# Mutating a Minibinder Against a GntR Family Regulator

The target is a GntR family transcriptional regulator from Micrococcales.

Target sequence, possibly a single domain: MVEVRNMILTGELLPGEKVHQADLAAQLSVSRIPLREALSRLQAEGVLTHRPNSGYQVSRFSSEDLTELYLMRRLLETELLRSAPLGAQQADRLQEINERLRKVDVATDPETYQAINHEFHFHLFDASPLRLVREEVDRLWYRSGFYRSLYLHEAPTTLQVLHEHGLIIEAVRDEDIEELIRVTDEHRKGTERLAIERLGRSRRR

Starting binder: HKERLKRIKERFNEKMGELAKIFGEVVQLVKELGLSGDEEIKKALDEFIAAYMEIFAEMSEIFRLLRKKLQ

Modelled complex:
């Protein structure tokens, strides 16, 4: 699975390209059963599409598709934030999570970095009583997760992420819902812009 | 005075964000020089990150205390 993702990121597999399972299995020195399982998981994540009689293809995500995903996230996450309890206890918990994030080297352990980043934001979202909205936001995060990984390997923005999380923590501590929404919107826009930029570079490579 | 405090806090946050961007440029230069694995440089970068977060937290506490005094 990681190797197939890397092939897409390096341009070895291009968007819309058919995945030739026998060739890929030989290239990766794995048997067909583990490969089919990995491809099925990548299809479930939206990295691949499966077409009858054509097999798997690398998904074609446009910048417009990614923009729509982030629009849905903005609208729904704003409602979660408006309905979540805020205060010093929540801010202290977020600070603890952010300290764990600081200690992860994203270049060598991007999966742990993404997991802790997810935990940071969902600490607030999970406190909302809007269960169906939380479930939908979780699905949107899952679908967009691959595109977040495109820019994490070039994490010149690690301290910037920690700074932006700091702004969120202070808004939560101050119980300032309008500031919380504002700084969360700016944080999300930053990650969206980087993901779209990296998507464009991956296509040219 | 409340409005002045708000403007000072906004400027502080903006400048801290700019500093974080400059640090990102330093990290990129380290990568371009092939020094990402250098232990002395990694330690210095980690120490800067820790100092950055401490400054942010301490200044944020000052702003919080002042806001309370102005209520």
């Amino acid at each position: 699975m990681v190797e197939v993702r890397n092939m897409i990121l390096t341009g070895e597999l291009l968007p819309g390209e058919k995945v030739h399972q026998a060739d890929l299995a030989a290239q990766l020195s794995v048997s067909r059963i583990p490969l089919r399982e990995a491809l099925s998981r990548l299809q479930a994540e939206g990295v691949l599409t499966h077409r009858p009689n054509s097999g798997y293809q690398v998904s074609r995500f446009s910048s417009e598709d990614l923009t729509e995903l982030y629009l849905m996230r903005r609208l729904l996450e704003t409602e979660l934030l408006r309905s979540a309890p805020l205060g010093a206890q929540q801010a202290d918990r977020l600070q603890e999570i952010n300290e764990r994030l600081r200690k992860v080297d994203v270049a060598t352990d991007p999966e742990t970095y993404q997991a802790i980043n997810h935990e940071f934001h969902f600490h607030l979202f999970d406190a909302s009583p809007l269960r169906l909205v939380r479930e939908e936001v979780d699905r949107l995060w899952y679908r967009s997760g691959f595109y977040r990984s495109l820019y994490l390997h070039e994490a010149p923005t690690t301290l910037q992420v920690l700074h932006e999380h700091g702004l969120i923590i202070e808004a939560v501590r101050d119980e300032d819902i309008e500031e919380l929404i504002r700084v969360t919107d700016e944080h999300r826009k930053g990650t969206e812009r980087l993901a779209i930029e990296r998507l464009g570079r991956s296509r040219r490579r | 005075h409340k409005e002045r405090l708000k403007r000072i806090k906004e400027r502080f946050n903006e400048k801290m964000g700019e500093l974080a961007k400059i640090f990102g440029e330093v990290v990129q230069l380290v990568k371009e020089l092939g020094l990402s694995g250098d232990e002395e440089i990694k330690k210095a970068l980690d120490e800067f990150i820790a100092a950055y977060m401490e400054i942010f937290a301490e200044m944020s506490e000052i702003f919080r205390l002042l806001r309370k005094k102005l209520q």

All structures here are computed, and every statement about binding is a prediction from a modeled interface, not a measurement.

## Round 1: p.Lys31Gln

Taken alone, the p.Lys31Gln variant is predicted to bind more tightly than the starting design. Lys31, on the binder's first helix, only grazes target His153 and Glu154, and the neutral glutamine has no consistent partner, so the contacts do not explain the gain. This variant becomes the baseline, the best design so far, on which the next mutation is made.

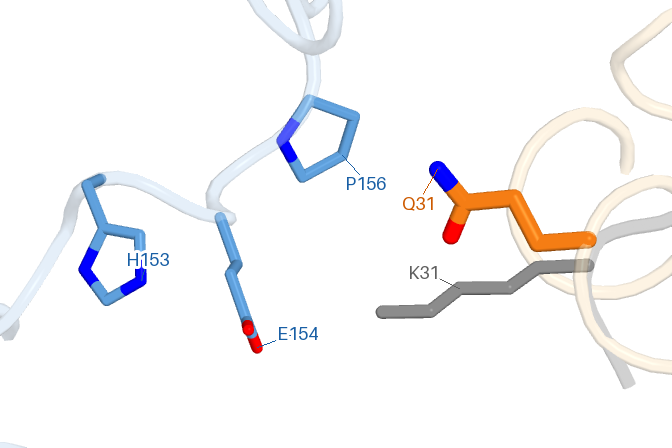
Binder p.Lys31Gln near target His153, Glu154 and Pro156, with the old side chain gray, the new one orange and target residues blue. Dashes in these pictures mark polar contacts in a single prediction; some don't hold up in repeat predictions, and the text doesn't count them.

## Round 2: p.Ala57Arg

Bottom line on p.Ala57Arg: improved predicted binding. At this position on the second helix, neither alanine nor arginine keeps steady contact with the target. A positive charge might suit the acidic target surface nearby, but no specific pairing shows this. Arg57 joins the baseline.

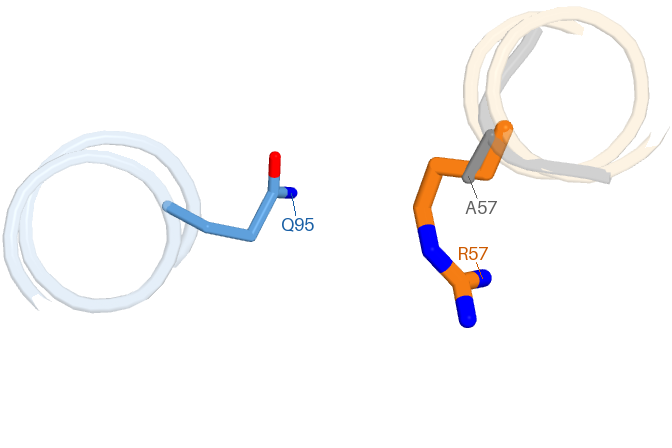
Binder p.Ala57Arg with target Gln95.

## Round 3: p.Gly17Tyr + p.Gly24His

With p.Gly17Tyr + p.Gly24His, the binder's modeled hold on the target loosens sharply. On the first helix, Gly17 lightly brushes target Gln160 and His163, whereas tyrosine presses against these and Glu164. Binder position 24 only skims target Thr157, before and after.

Meanwhile, binder Asn13 loses its backbone hydrogen bond to target His163, and binder Ala20 leaves target Gln160. Added bulk may displace the helix, although neither mutation can be blamed separately. Both are dropped.

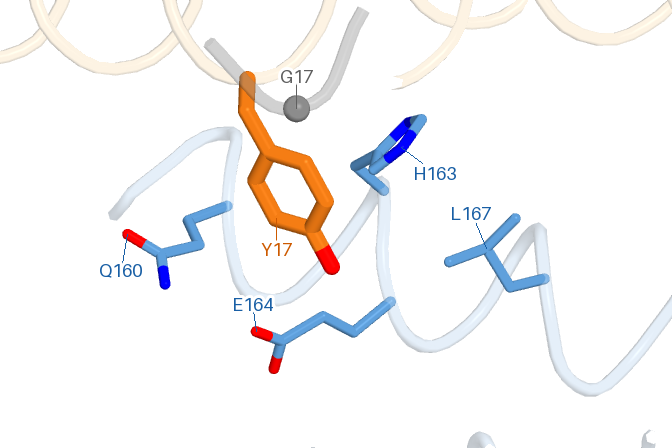
Binder p.Gly17Tyr with target Gln160, His163, Glu164 and Leu167.

## Round 4: p.Gly17Leu

On its own, p.Gly17Leu is expected to leave the binder less tightly bound than the baseline. Leucine rests against target Gln160 and His163, which glycine hardly reaches. Binder Met16 and Phe56 also gain contact with target His163, and binder Met53 with target Leu162. More contact need not mean a better fit: glycine may let the helix sit closer. Gly17 stays.

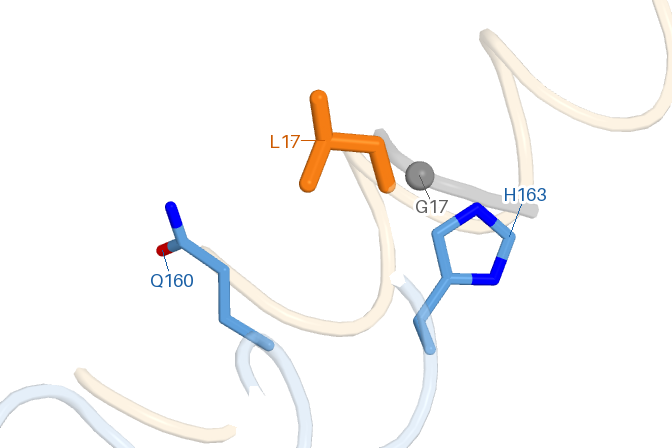
Binder p.Gly17Leu with target Gln160 and His163.

## Round 5: p.Arg67Lys

The verdict on p.Arg67Lys: predicted binding essentially unaffected. Arg67, near the end of the binder's second helix, forms a salt bridge with target Asp174. The shorter lysine keeps the charge but loses the pairing, suggesting that this bridge contributes little. The baseline retains arginine.

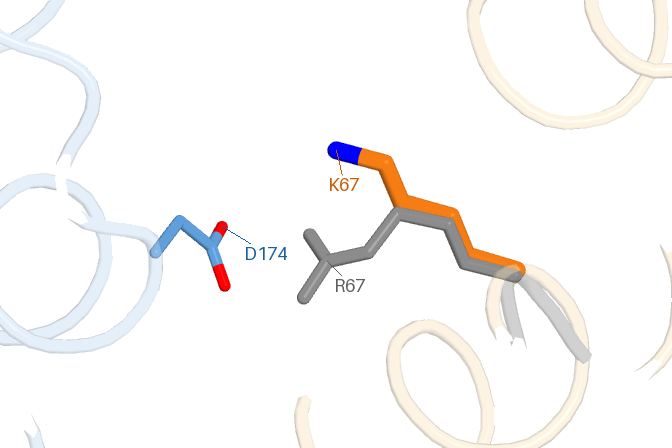
Binder p.Arg67Lys with target Asp174.

## Round 6: p.Phe23Tyr

With p.Phe23Tyr, the computed hold on the target is about the same. Either ring lies against target Leu159 from the first helix, although binder Asn13 loses its backbone hydrogen bond to target His163 in the variant. The hydrophobic contact survives and the hydroxyl brings no evident benefit, so the mutation is not kept.

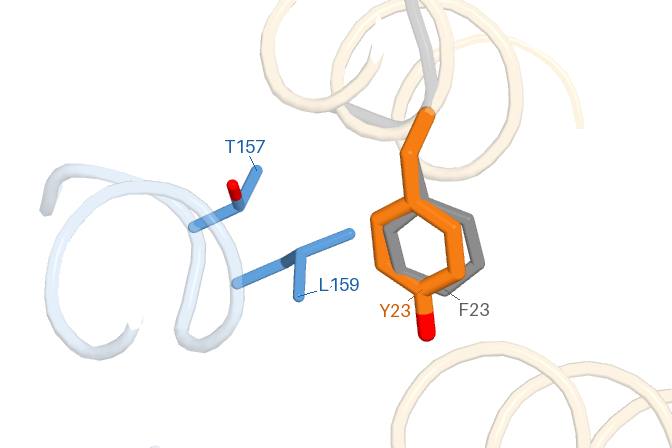
Binder p.Phe23Tyr with target Thr157 and Leu159.

## Round 7: p.Phe56Tyr

Taken alone, the p.Phe56Tyr variant is predicted to bind far less tightly than the baseline. Phe56, on the binder's second helix, lies across target Gly166, Leu167 and Glu170. The tyrosine variant cannot be placed reliably on the target, so its contacts are unknown. Plausibly, the ring fills a hollow over the target's glycine that leaves no room or partner for a hydroxyl. Phe56 remains.

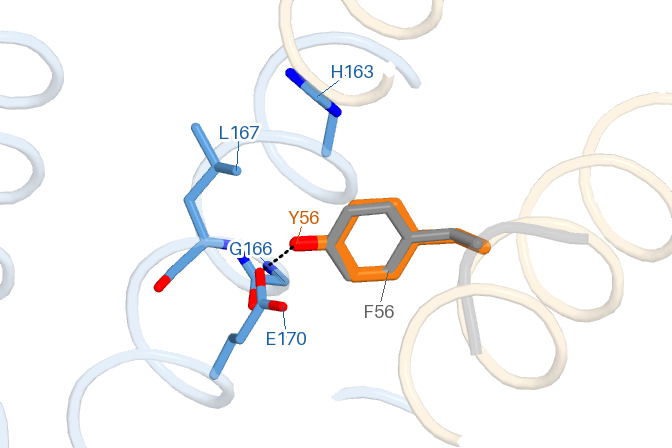
Binder p.Phe56Tyr with target His163, Gly166, Leu167 and Glu170.

## Round 8: p.Arg64Thr

Bottom line on p.Arg64Thr: little change in modeled binding. From the second helix, Arg64 forms salt bridges with target Glu170 and Asp174, but also lies against the like-charged target Arg173. Threonine only grazes target Arg173 and Asp174.

Other contacts shift. Target Glu170 loses binder Phe56 but gains packing from Lys9 and a hydrogen bond from Asn13, and binder Met53 reaches target Asn98. Binder Asn13 gives up its backbone bond to target His163, and binder Ala20 leaves target Gln160. Gains and losses may cancel, and Arg64 stays.

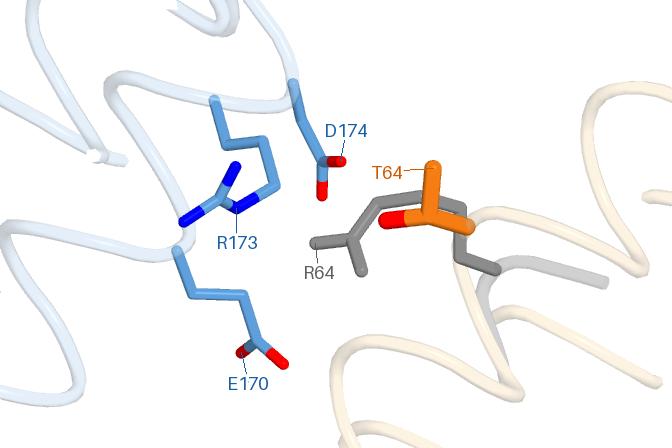
Binder p.Arg64Thr with target Glu170, Arg173 and Asp174.

## Round 9: p.Lys9Arg + p.Ser60Gln

With p.Lys9Arg + p.Ser60Gln, the binder's predicted hold tightens. On the first helix, Lys9 pairs with target Asp174, while arginine's broad guanidinium group bridges to target Glu170 as well. On the second helix, Gln60 rests against that same glutamate, as serine does. The added salt bridge is a plausible cause, although the round does not separate the mutations. Both enter the baseline.

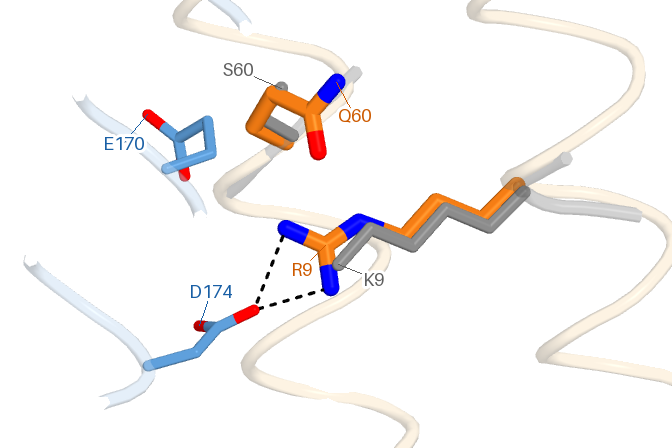
Binder p.Lys9Arg + p.Ser60Gln with target Glu170 and Asp174.

## Round 10: p.Ala20Asp

By itself, p.Ala20Asp is expected to make binding much weaker than the baseline's. Ala20, on the binder's first helix, sits against target Leu159. Aspartate touches that leucine and target Gln160, probably at the cost of burying a charge beside a hydrophobic side chain.

Binder Met53 and Phe56 gain contact with target Leu162 and His163, respectively, but binder Arg9 loses its bridge to target Glu170, and binder Asn13 its backbone bond to target His163. Alanine is retained.

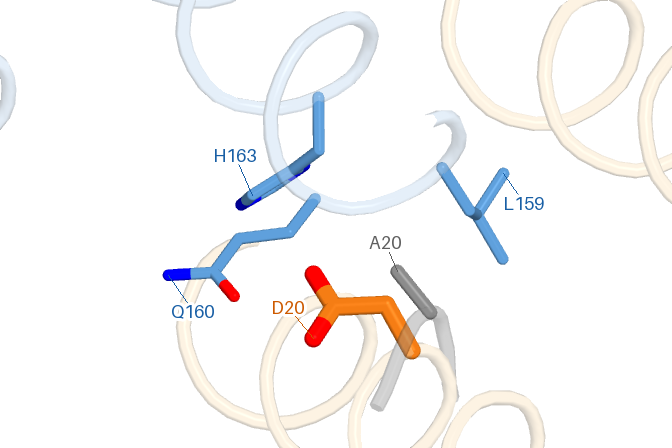
Binder p.Ala20Asp with target Leu159, Gln160 and His163.

## Round 11: p.Ile49Val + p.Met53Trp + p.Gln60Val + p.Arg67Glu

The verdict on p.Ile49Val + p.Met53Trp + p.Gln60Val + p.Arg67Glu: much poorer predicted binding. Along the baseline's second helix, Ile49 contacts target Arg102 and Leu159, Met53 contacts target Asn98 and Arg102, Gln60 meets target Glu170, and Arg67 pairs with target Asp174.

No trustworthy bound arrangement emerges for the variant. Tryptophan might crowd its neighbors, the valines might pack less well, or glutamate might repel the target's aspartate, but these causes cannot be separated. None of the mutations is kept.

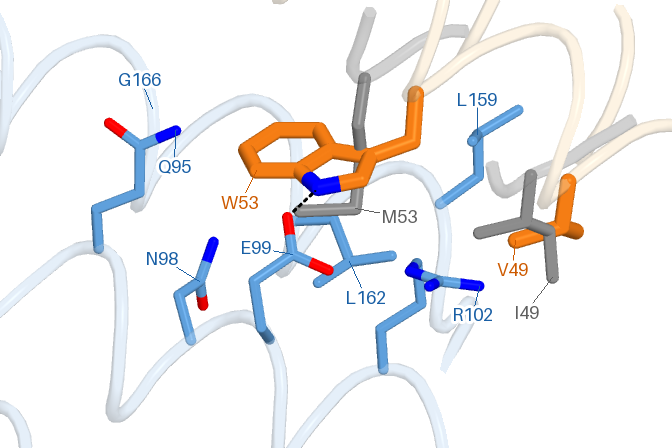
Binder p.Ile49Val + p.Met53Trp with target residues including Asn98, Arg102, Leu159 and Leu162.

## Round 12: p.Arg9Tyr

With p.Arg9Tyr, the modeled hold on the target loosens. Arginine's salt bridges to target Glu170 and Asp174 disappear, and the uncharged ring scarcely reaches Glu170. This acidic patch appears to favor a positive partner, and the baseline keeps Arg9.

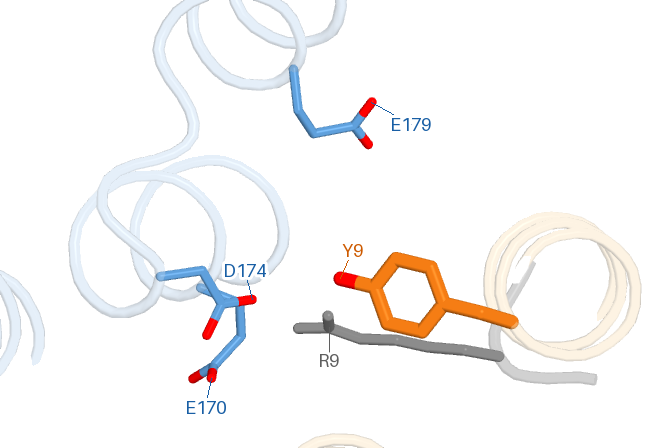
Binder p.Arg9Tyr with target Glu170, Asp174 and Glu179.

## Round 13: p.Phe23Trp + p.Tyr52His + p.Ile55Thr + p.Glu58Lys

Taken as a whole, the p.Phe23Trp + p.Tyr52His + p.Ile55Thr + p.Glu58Lys variant is predicted to bind more tightly than the baseline. Binder Trp23 keeps phenylalanine's contact with target Leu159 using a larger ring. On the second helix, His52 still lies against target Leu159 and His163, but lacks tyrosine's hydrogen bond to the latter. Binder positions 55 and 58 have no lasting target contact in either form.

Elsewhere, binder Gly17 gains a backbone hydrogen bond to target His163, and binder Val27 settles against target Ala155 and Pro156. The first helix may be seated better, though no single mutation can take the credit. All are carried forward.

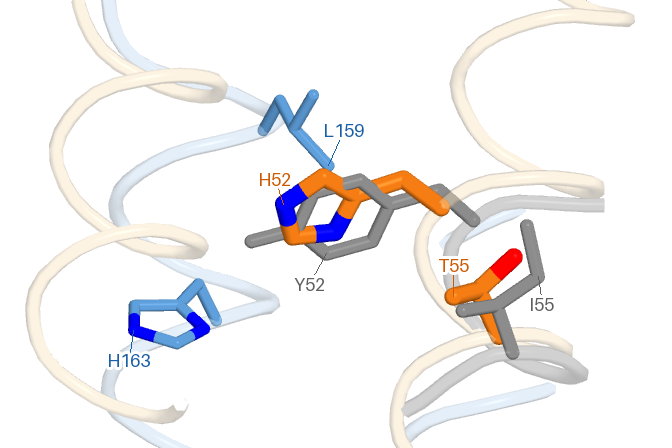
Binder p.Tyr52His + p.Ile55Thr with target Leu159 and His163.

## Round 14: p.Arg57Leu + p.Gln60Met

Bottom line on p.Arg57Leu + p.Gln60Met: computed binding about the same. In the current baseline, Arg57 touches target Gln95 and forms a salt bridge with target Glu99; leucine keeps only the Gln95 contact. Binder Met60 meets target Glu170 as glutamine does, while binder Arg9 loses its bridge to that residue. Nonpolar packing may offset the lost charge pairs. The baseline stands.

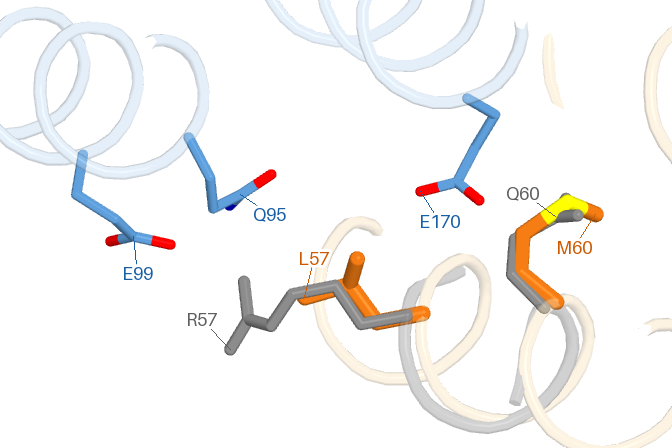
Binder p.Arg57Leu + p.Gln60Met with target Gln95, Glu99 and Glu170.

## Round 15: p.Gly17Asp

With p.Gly17Asp, the binder's predicted grip weakens. Glycine's backbone hydrogen bond to target His163 gives way to packing, and aspartate hydrogen-bonds to target Gln160 while bringing its negative charge near target Glu164.

Binder Trp23 gains contact with target Thr157, but binder Asn13 loses its backbone bond to target His163, and binder Lys21 and Val27 leave target Gln160 and Ala155, respectively. Repulsion may contribute, yet neutral leucine also fares worse here, so limited space is the likelier common cause. Gly17 stays.

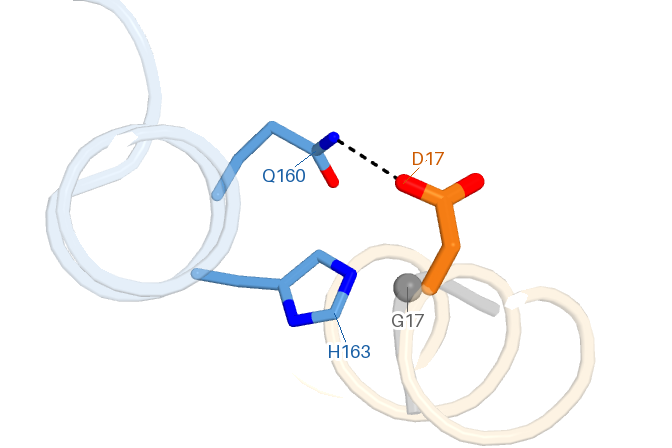
Binder p.Gly17Asp with target Gln160 and His163.

## Round 16: p.Ile49Phe

Taken alone, the p.Ile49Phe variant is expected to bind far less tightly than the baseline. Phenylalanine keeps isoleucine's contacts with target Arg102 and Leu159 and adds Thr158 and Leu162, while binder Trp23 reaches target Thr157. However, binder Val27 leaves target Ala155 and Pro156, and binder Arg9 loses its bridge to target Glu170. The larger ring may act as a wedge that tilts the binder. Ile49 is retained.

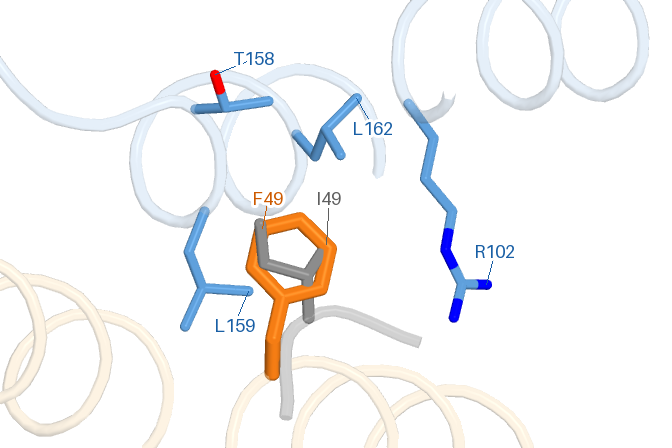
Binder p.Ile49Phe with target Arg102, Thr158, Leu159 and Leu162.

## Round 17: p.Phe56Met

The verdict on p.Phe56Met: much poorer modeled binding. Binder Phe56 covers target His163, Gly166, Leu167 and Glu170, whereas methionine reaches only His163. Binder Trp23 gains target Thr157, but binder Arg9, Asn13 and Lys21 lose their respective links to target Glu170, His163 and Gln160. Together with the tyrosine result, this suggests that the site needs a side chain both flat and nonpolar. Phe56 stays.

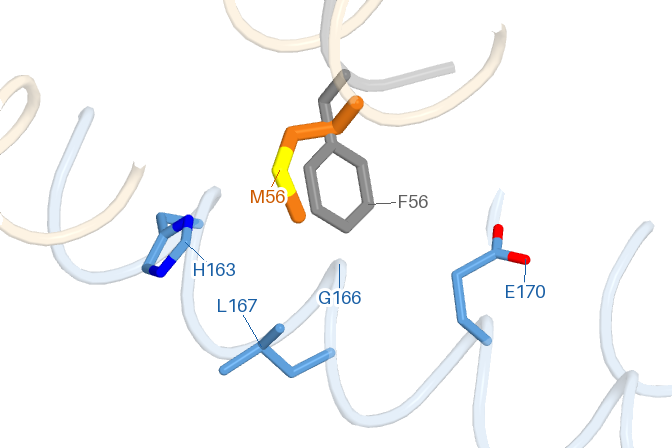
Binder p.Phe56Met with target His163, Gly166, Leu167 and Glu170.

## What the predictions favor

The best design is the baseline from round 13, predicted to bind far better than the start, with a confidently modeled interface. It carries p.Lys9Arg + p.Phe23Trp + p.Lys31Gln + p.Tyr52His + p.Ile55Thr + p.Ala57Arg + p.Glu58Lys + p.Ser60Gln.

Final binder: HKERLKRIRERFNEKMGELAKIWGEVVQLVQELGLSGDEEIKKALDEFIAAHMETFRKMQEIFRLLRKKLQ

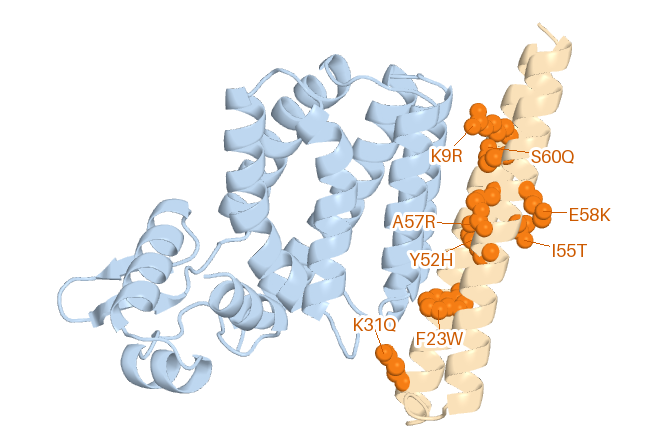
The final complex, with the target pale blue, the binder pale orange and side chains that differ from the start as orange spheres.

The predictions favor a closely fitted core along the target helix bearing Leu159, His163 and Leu167. On the binder, that means phenylalanine at 56, isoleucine at 49 and an aromatic ring at 23, with Trp23 and His52 supported as part of a combined change. Where the first helix approaches the target, small residues are favored: Ala20 against target Leu159, and Gly17, which like binder Asn13 makes a backbone hydrogen bond to target His163.

Around this core, the models favor positive charge facing acidic target residues, most clearly binder Arg9 opposite target Glu170 and Asp174. Binder positions 57, 64 and 67 appear more forgiving. The changes to avoid are a side chain at binder position 17, a negative charge at 20, a bulky ring at 49, loss of the positive charge at 9, and even seemingly conservative replacements of Phe56.